An arginine in a loop of LSm8 (U6 snRNA-associated Sm-like protein LSm8, from Amniota) stands out at this site, which is otherwise built mostly from strands. The binder is a 123-residue nanobody, numbered sequentially rather than by an antibody scheme.

Target sequence: MTSALENYINRTVAVITSDGRMIVGTLKGFDQTINLILDESHERVFSSSQGVEQVVLGLYIVRGDNVAVIGEIDEETDSALDLGNIRAEPLNSVAH

Starting nanobody: EVQLVESGGGLVKPGGSLRLSCAASGFTVSSYLMAWFRQAPGKEREFVSAIDSDGLTLYADSVKGRFTISRDNAKNSLYLQMNSLRAEDTAVYYCARQGPIQRPGGGEAREYWGQGTLVTVSS

Computed backbone of the complex, before any changes:
Amino acid sequence: MTSALENYINRTVAVITSDGRMIVGTLKGFDQTINLILDESHERVFSSSQGVEQVVLGLYIVRGDNVAVIGEIDEETDSALDLGNIRAEPLNSVAH
Amino acid sequence: EVQLVESGGGLVKPGGSLRLSCAASGFTVSSYLMAWFRQAPGKEREFVSAIDSDGLTLYADSVKGRFTISRDNAKNSLYLQMNSLRAEDTAVYYCARQGPIQRPGGGEAREYWGQGTLVTVSS
Repeated sequence: MTSALENYINRTVAVITSDGRMIVGTLKGFDQTINLILDESHERVFSSSQGVEQVVLGLYIVRGDNVAVIGEIDEETDSALDLGNIRAEPLNSVAH
Repeated sequence: EVQLVESGGGLVKPGGSLRLSCAASGFTVSSYLMAWFRQAPGKEREFVSAIDSDGLTLYADSVKGRFTISRDNAKNSLYLQMNSLRAEDTAVYYCARQGPIQRPGGGEAREYWGQGTLVTVSS
């Protein structure tokens, strides 16, 4: 796991937290317990009634015990999204 | 007003040590995510180390075991102890604080940065 994250250094990642938040940012570092430091990050807030809201976080740590999923963002696909027109239910807390 | 002032840089031989300091004003260091970044000539800014408000520390792989981040609440300062320095550590080192978290429609959030202190590791 740790060696897989090394390939994502300086890449844009999306992190799904256990409490259901989606945080997008540039991965700058991590440790053995998957604490992540992100730069230029924001949270994407989903709702059934509005477009995706982006809350600017900037330099931000996601604690490893709150990391549920990590994935690389495909910038071409992501830049083509119209976030203002996306409607979705907020994620519930991720149990496991 | 948030200000960060780095000091402690200089010329050192390989294998040597330096301690960088970052004096903070306008906020309490222990209440925020604080970080060190560095930038060598012609390169992108590189993450070095961070410490969050709970005291969790993170290090880039290239500095683990050699560098130690710390803070002193009484002096409201952030430190980077750098041991076993290598030529590759030559860079301007910057102290940074997490910017304010903002909801949509707020002003642009920005990290706060010092002006940097030069570390040169050379024979």

Nothing here comes from a binding experiment; every structure and outcome is computed.

At the start, binder D52 and D54 in CDR2 pair with that arginine, target R63. Binder L33, L56 and L58 gather around target I61, while CDR3 runs along target residues 53 to 59. Each design is compared with the parent sequence, meaning the best one so far.

Introducing Q98->I in CDR3 is predicted to lower binding sharply. The glutamine hydrogen-bonds to the backbone of target L59, and with isoleucine the nanobody has no reliable placement. A branched hydrocarbon probably suits this polar backbone edge poorly.

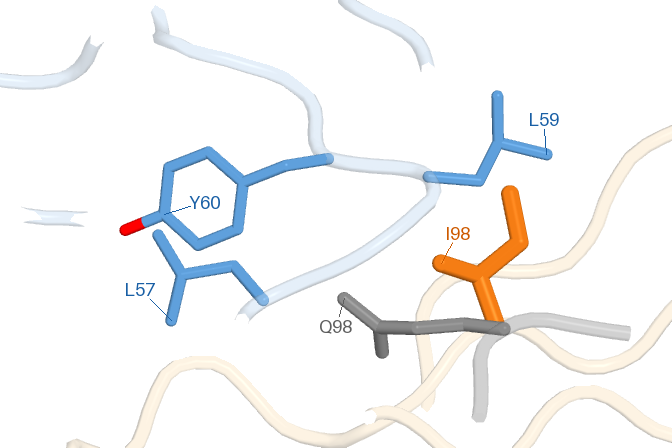
Q98->I beside target L57, L59 and Y60, with the old side chain gray, the new one orange and target residues blue. Dashes in these pictures mark polar contacts in a single prediction; the discussion ignores those that don't recur across predictions.

Relative to the parent sequence, L58->A, Q98->R and Q102->I greatly weaken the predicted association, leaving no dependable pose. Alanine is probably too small to cover target F30, D31, N35 and I61 as binder L58 does, but any of the three substitutions could contribute.

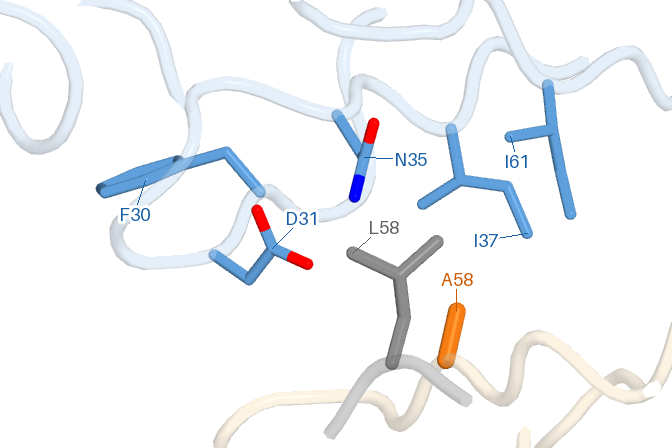
L58->A with target F30, D31, N35, I37 and I61.

The complex bearing P104->G is likely tighter in the model, and this design becomes the parent sequence. Proline rests against target E53, Q54 and V55, whereas glycine makes a backbone hydrogen bond to E53. Binder G105 also pairs with the backbone of target Q54, and binder R103 meets target V55, though binder A109 loosens from target V56. Added flexibility may let this version of CDR3 settle along the strand.

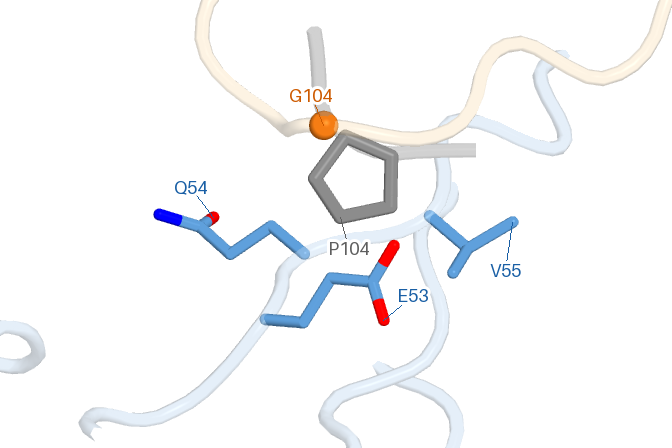
P104->G with target E53, Q54 and V55.

Introducing L56->D in CDR2 is expected to reduce binding greatly. Leucine lies against target N35, I61 and R63, while aspartate only grazes R63. Binder D54 also loses its salt bridge, and binder L58 leaves target I61. Despite new contacts with target K28, an extra acid near the arginine seems a poor trade for nonpolar packing.

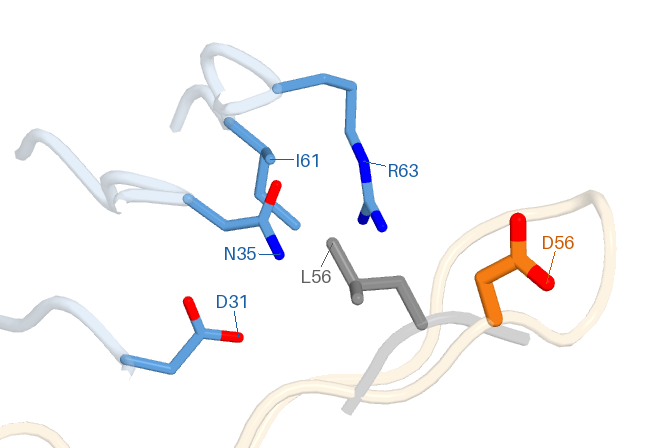
L56->D with target D31, N35, I61 and R63.

Compared with the parent sequence, D52->H, E108->D and A109->G weaken the modelled association considerably. Histidine keeps the contact with target I61 but gives up the salt bridge to R63. The two CDR3 residues had only glancing contacts, so the lost charge pair is the likeliest cause, though it is not isolated.

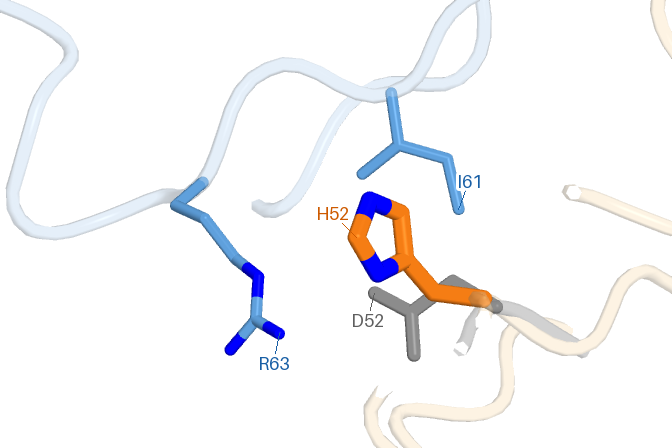
D52->H with target I61 and R63.

The complex bearing L33->A in CDR1 is predicted to be much looser. Leucine spans target L59, Y60 and I61, while alanine scarcely reaches I61. Binder L56 and L58 lose their hold on target I61 too, suggesting that the three leucines work as one hydrophobic cluster.

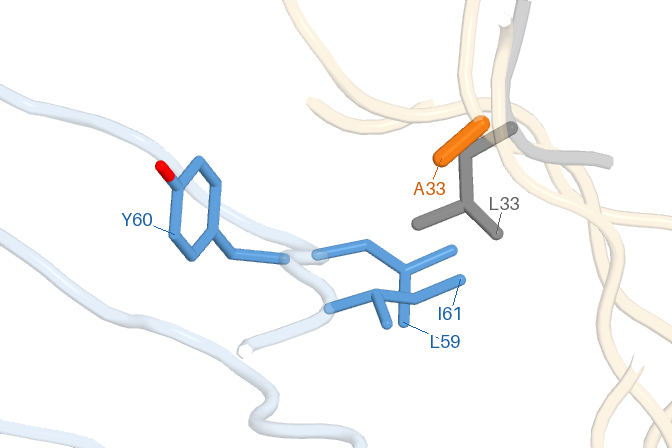
L33->A with target L59, Y60 and I61.

Introducing Q98->R, G105->D and E111->K is predicted to raise binding, and all three carry forward. Binder E111 sits near the like charge of target D39; lysine makes a salt bridge there and still touches target L59. Binder R98 also leans on L59, although both positions give up hydrogen bonds to its backbone. Binder D105 loses contact, and G104 switches from target E53 to the backbone of Q54. Turning repulsion into attraction is a plausible explanation, but the gain belongs to the set.

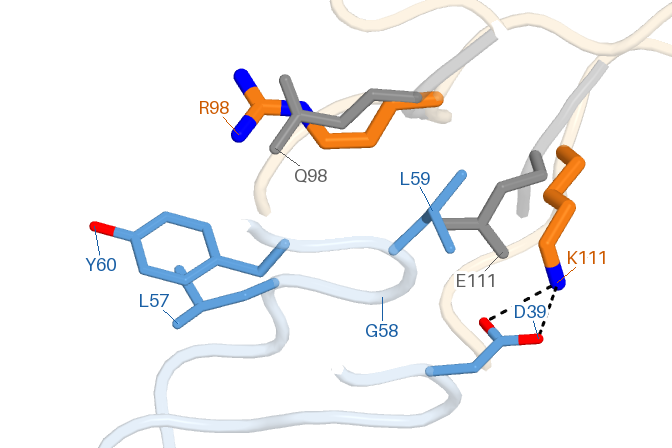
E111->K and Q98->R with target D39 and L57 through Y60.

Relative to the new parent sequence, L33->Y, Y59->H and A109->G strongly weaken the computed association, and no trustworthy pose emerges. Binder Y59 and A109 only brush the target, so suspicion falls on a tyrosine crowding the space against target L59, Y60 and I61.

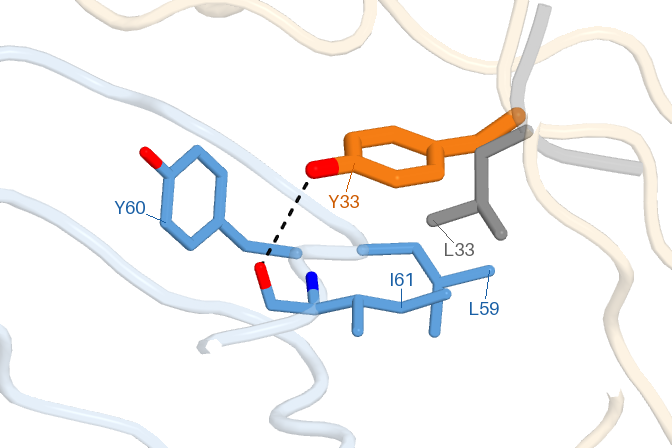
L33->Y with target L59, Y60 and I61.

The complex bearing S31->R, A50->V, G104->P and A109->P is expected to be tighter, making this the parent sequence. In CDR2, valine fills out against target I37 and L59, where alanine hardly reached I37. The restored binder P104 exchanges a backbone hydrogen bond for packing against target Q54 and V56. Binder R31 and P109 make no lasting contact. Elsewhere, binder L58 gains target L36, and binder Q102 and R110 settle onto target V56, while binder R103 leaves target V55. Since glycine was favored earlier, the preference at 104 may depend on the surrounding loop, or the other substitutions may outweigh a cost.

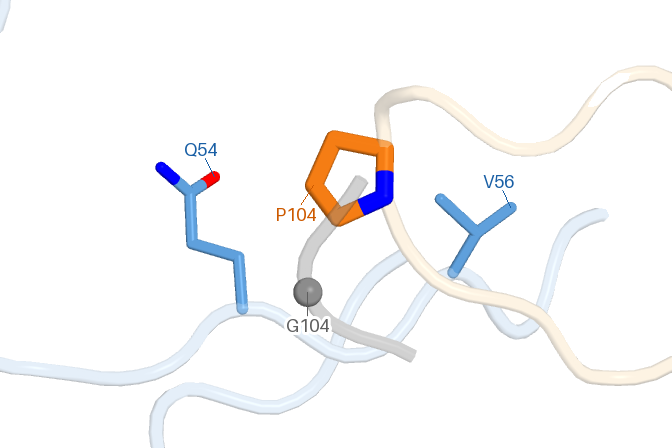
G104->P with target Q54 and V56, the old binder overlaid on the new pose.

Introducing Q102->F is predicted to lower binding steeply. Glutamine lies against target V56 and pairs with it backbone to backbone. Phenylalanine merely skims V56, and binder P104 loses its packing as well. The ring probably displaces the loop, showing how a side chain can cost a main-chain bond.

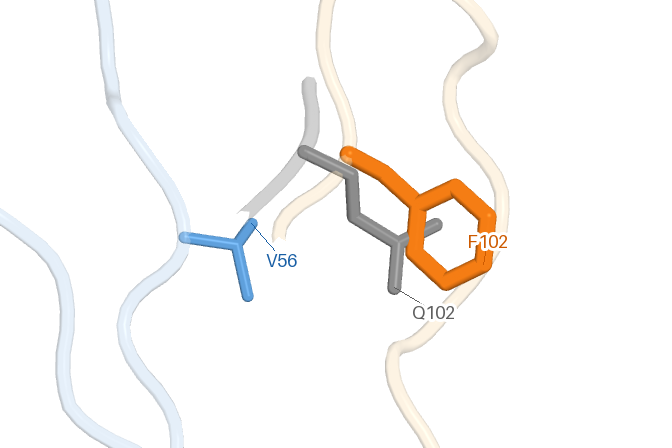
Q102->F with target V56.

Against the parent sequence, D54->N, L58->K and R103->H greatly weaken the predicted association, with no settled binding mode. Asparagine removes a charge facing target R63, and lysine puts one where leucine nestles among target F30, L36, I37 and I61. Either could be costly.

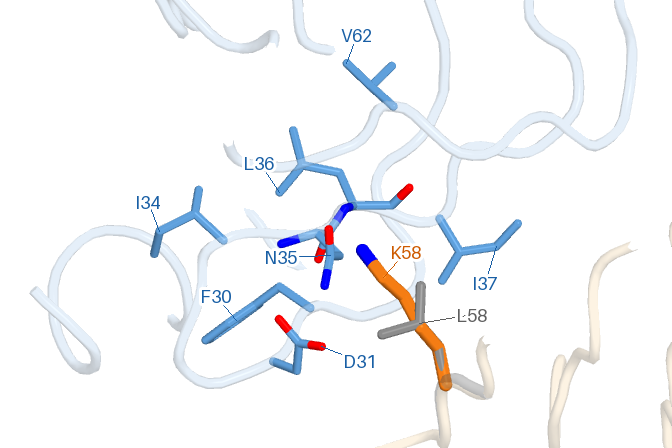
L58->K overlaid on the earlier pose, with target F30, D31, I34 through I37, and V62.

The complex bearing D54->W, L58->F, R98->T and I101->L is computed to be far looser, and its geometry is uncertain. In the parent sequence, binder R98 now hydrogen-bonds to the backbones of target L57 and L59, a reach threonine probably lacks. The design also removes an acid facing target R63 and reshapes two packing residues, so the causes cannot be separated.

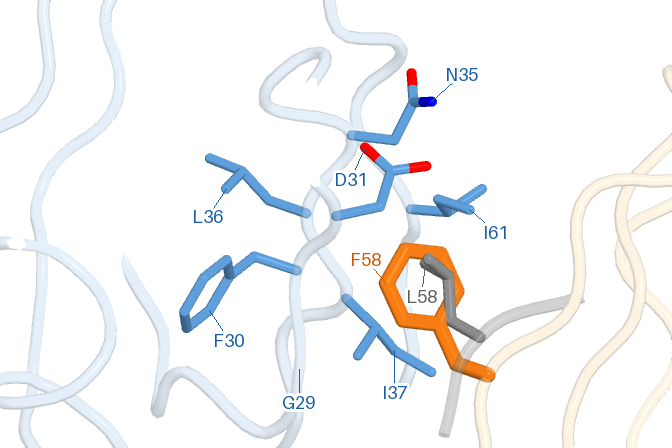
L58->F with target G29 through D31, N35 through I37, and I61.

Introducing L33->A, I101->S and Q102->A is expected to cut binding heavily, and yields no credible pose. L33->A is already unfavorable alone. The other two shorten side chains resting on target L57 and V56, presumably thinning the interface further.

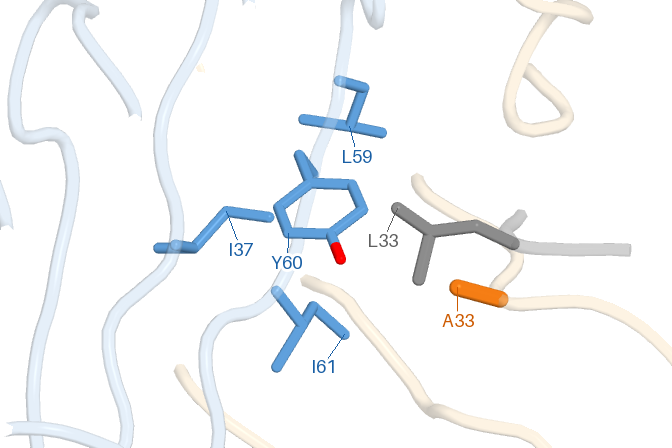
L33->A with target I37, L59, Y60 and I61.

Relative to the parent sequence, D52->P, D54->A, Y59->L and R103->H severely weaken the modelled association. No reliable pose shows why, but both acids that pair with target R63 are gone, and proline may also distort CDR2.

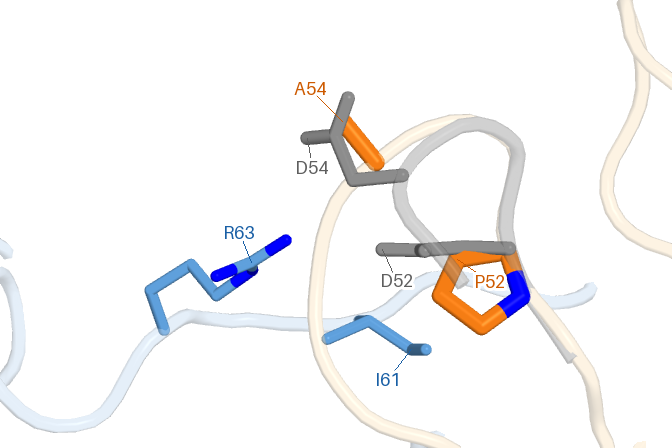
D54->A and D52->P overlaid on the earlier pose, with target I61 and R63.

The complex bearing L33->W, D54->Y, Q102->V and K111->R is predicted to be much looser, with no clear placement. Arginine keeps the positive charge facing target D39. Likelier culprits are excess bulk against target L59 to I61, the missing acid at target R63 and altered packing at target V56.

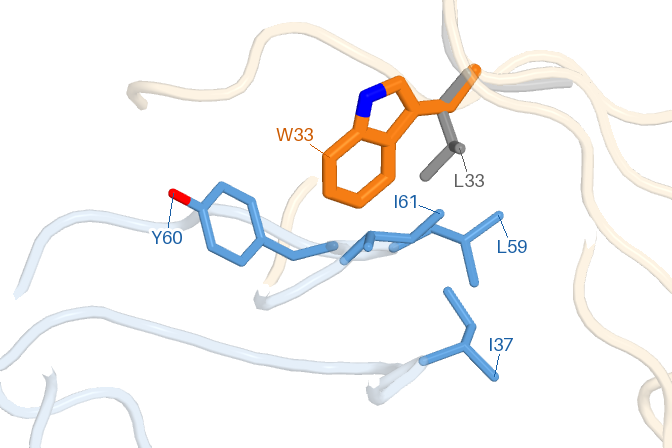
L33->W overlaid on the earlier pose, with target I37, L59, Y60 and I61.

Introducing L58->H is expected to lower binding drastically, and alone leaves the pose unresolved. Leucine fits among target F30, D31, N35, L36, I37 and I61. A flat, polar ring apparently cannot stand in for that aliphatic shape.

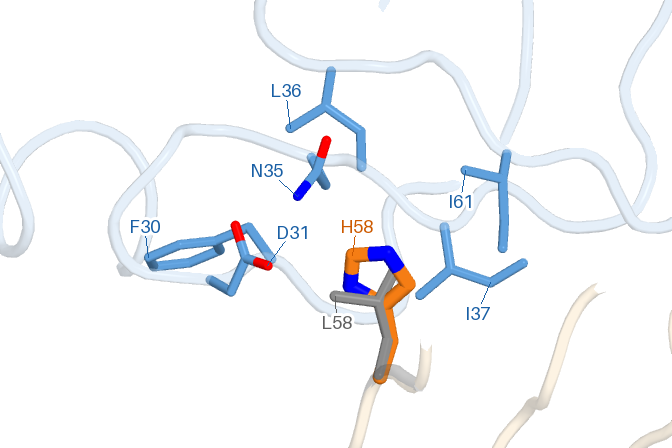
L58->H overlaid on the earlier pose, with target F30, D31, N35 through I37, and I61.

Compared with the parent sequence, D52->F greatly weakens the computed association, and no convincing complex forms. Aspartate both touches target I61 and pairs with R63. Phenylalanine, like histidine earlier, adds bulk and lacks the negative charge, suggesting that a small acid suits this spot.

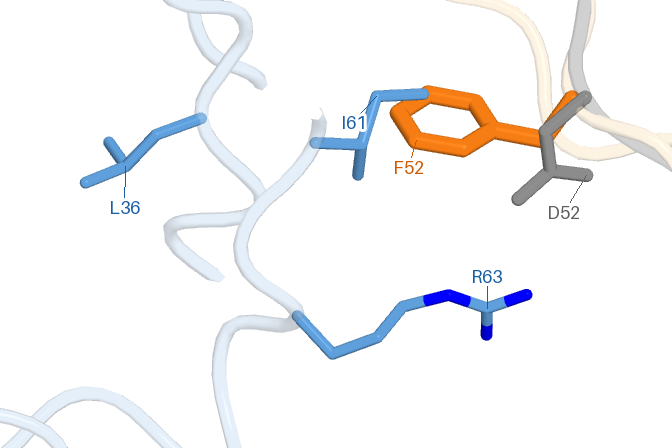
D52->F overlaid on the earlier pose, with target L36, I61 and R63.

The complex bearing V50->A, R98->Q and P104->R is likely looser in the model. Alanine retains only a faint contact with target I37, glutamine bonds to the backbone of target L59 but not L57, and binder R104 finds no steady partner. The pose survives, and the decline may reflect these losses adding up.

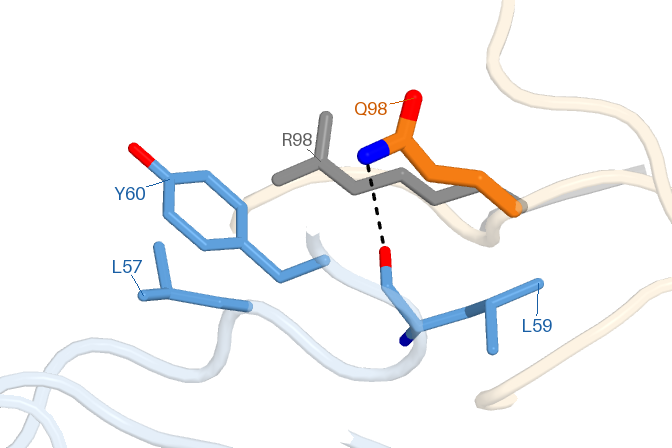
R98->Q with target L57, L59 and Y60.

The best design overall carries S31->R, A50->V, Q98->R, G105->D, A109->P and E111->K, with position 104 back to proline. It is predicted to bind far better than the start, through a confidently modelled interface.

Final nanobody: EVQLVESGGGLVKPGGSLRLSCAASGFTVSRYLMAWFRQAPGKEREFVSVIDSDGLTLYADSVKGRFTISRDNAKNSLYLQMNSLRAEDTAVYYCARRGPIQRPDGGEPRKYWGQGTLVTVSS

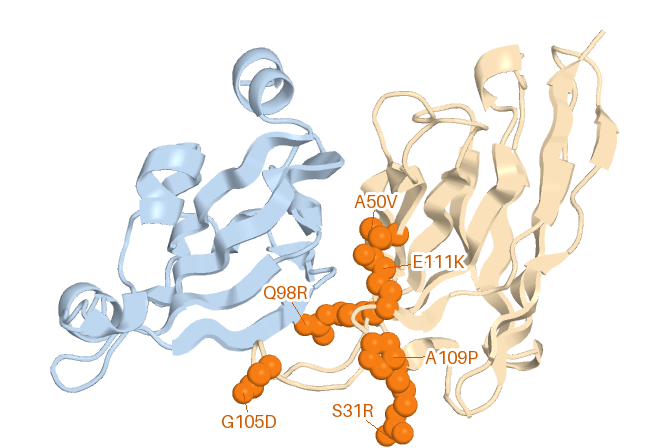
The final complex, with the target pale blue, the binder pale orange and side chains that differ from the start as orange spheres.

For this face of LSm8, the predictions favor leucines at binder 33, 56 and 58 around target I61, with matched charges on either side: aspartates at binder 52 and 54 for target R63, and lysine at binder 111 for target D39. They also favor valine at binder 50 against target I37 and L59, and a CDR3 that follows the target strand, with R98 reaching its backbone and I101, Q102 and P104 lying alongside. Support for V50, R98, K111, D54 and I101 comes only from combined substitutions, and position 104 also accepts glycine. The changes to avoid are shrinking the leucines or making them polar or aromatic, removing the acids facing target R63, and placing isoleucine at binder 98 or a bulky ring at 102.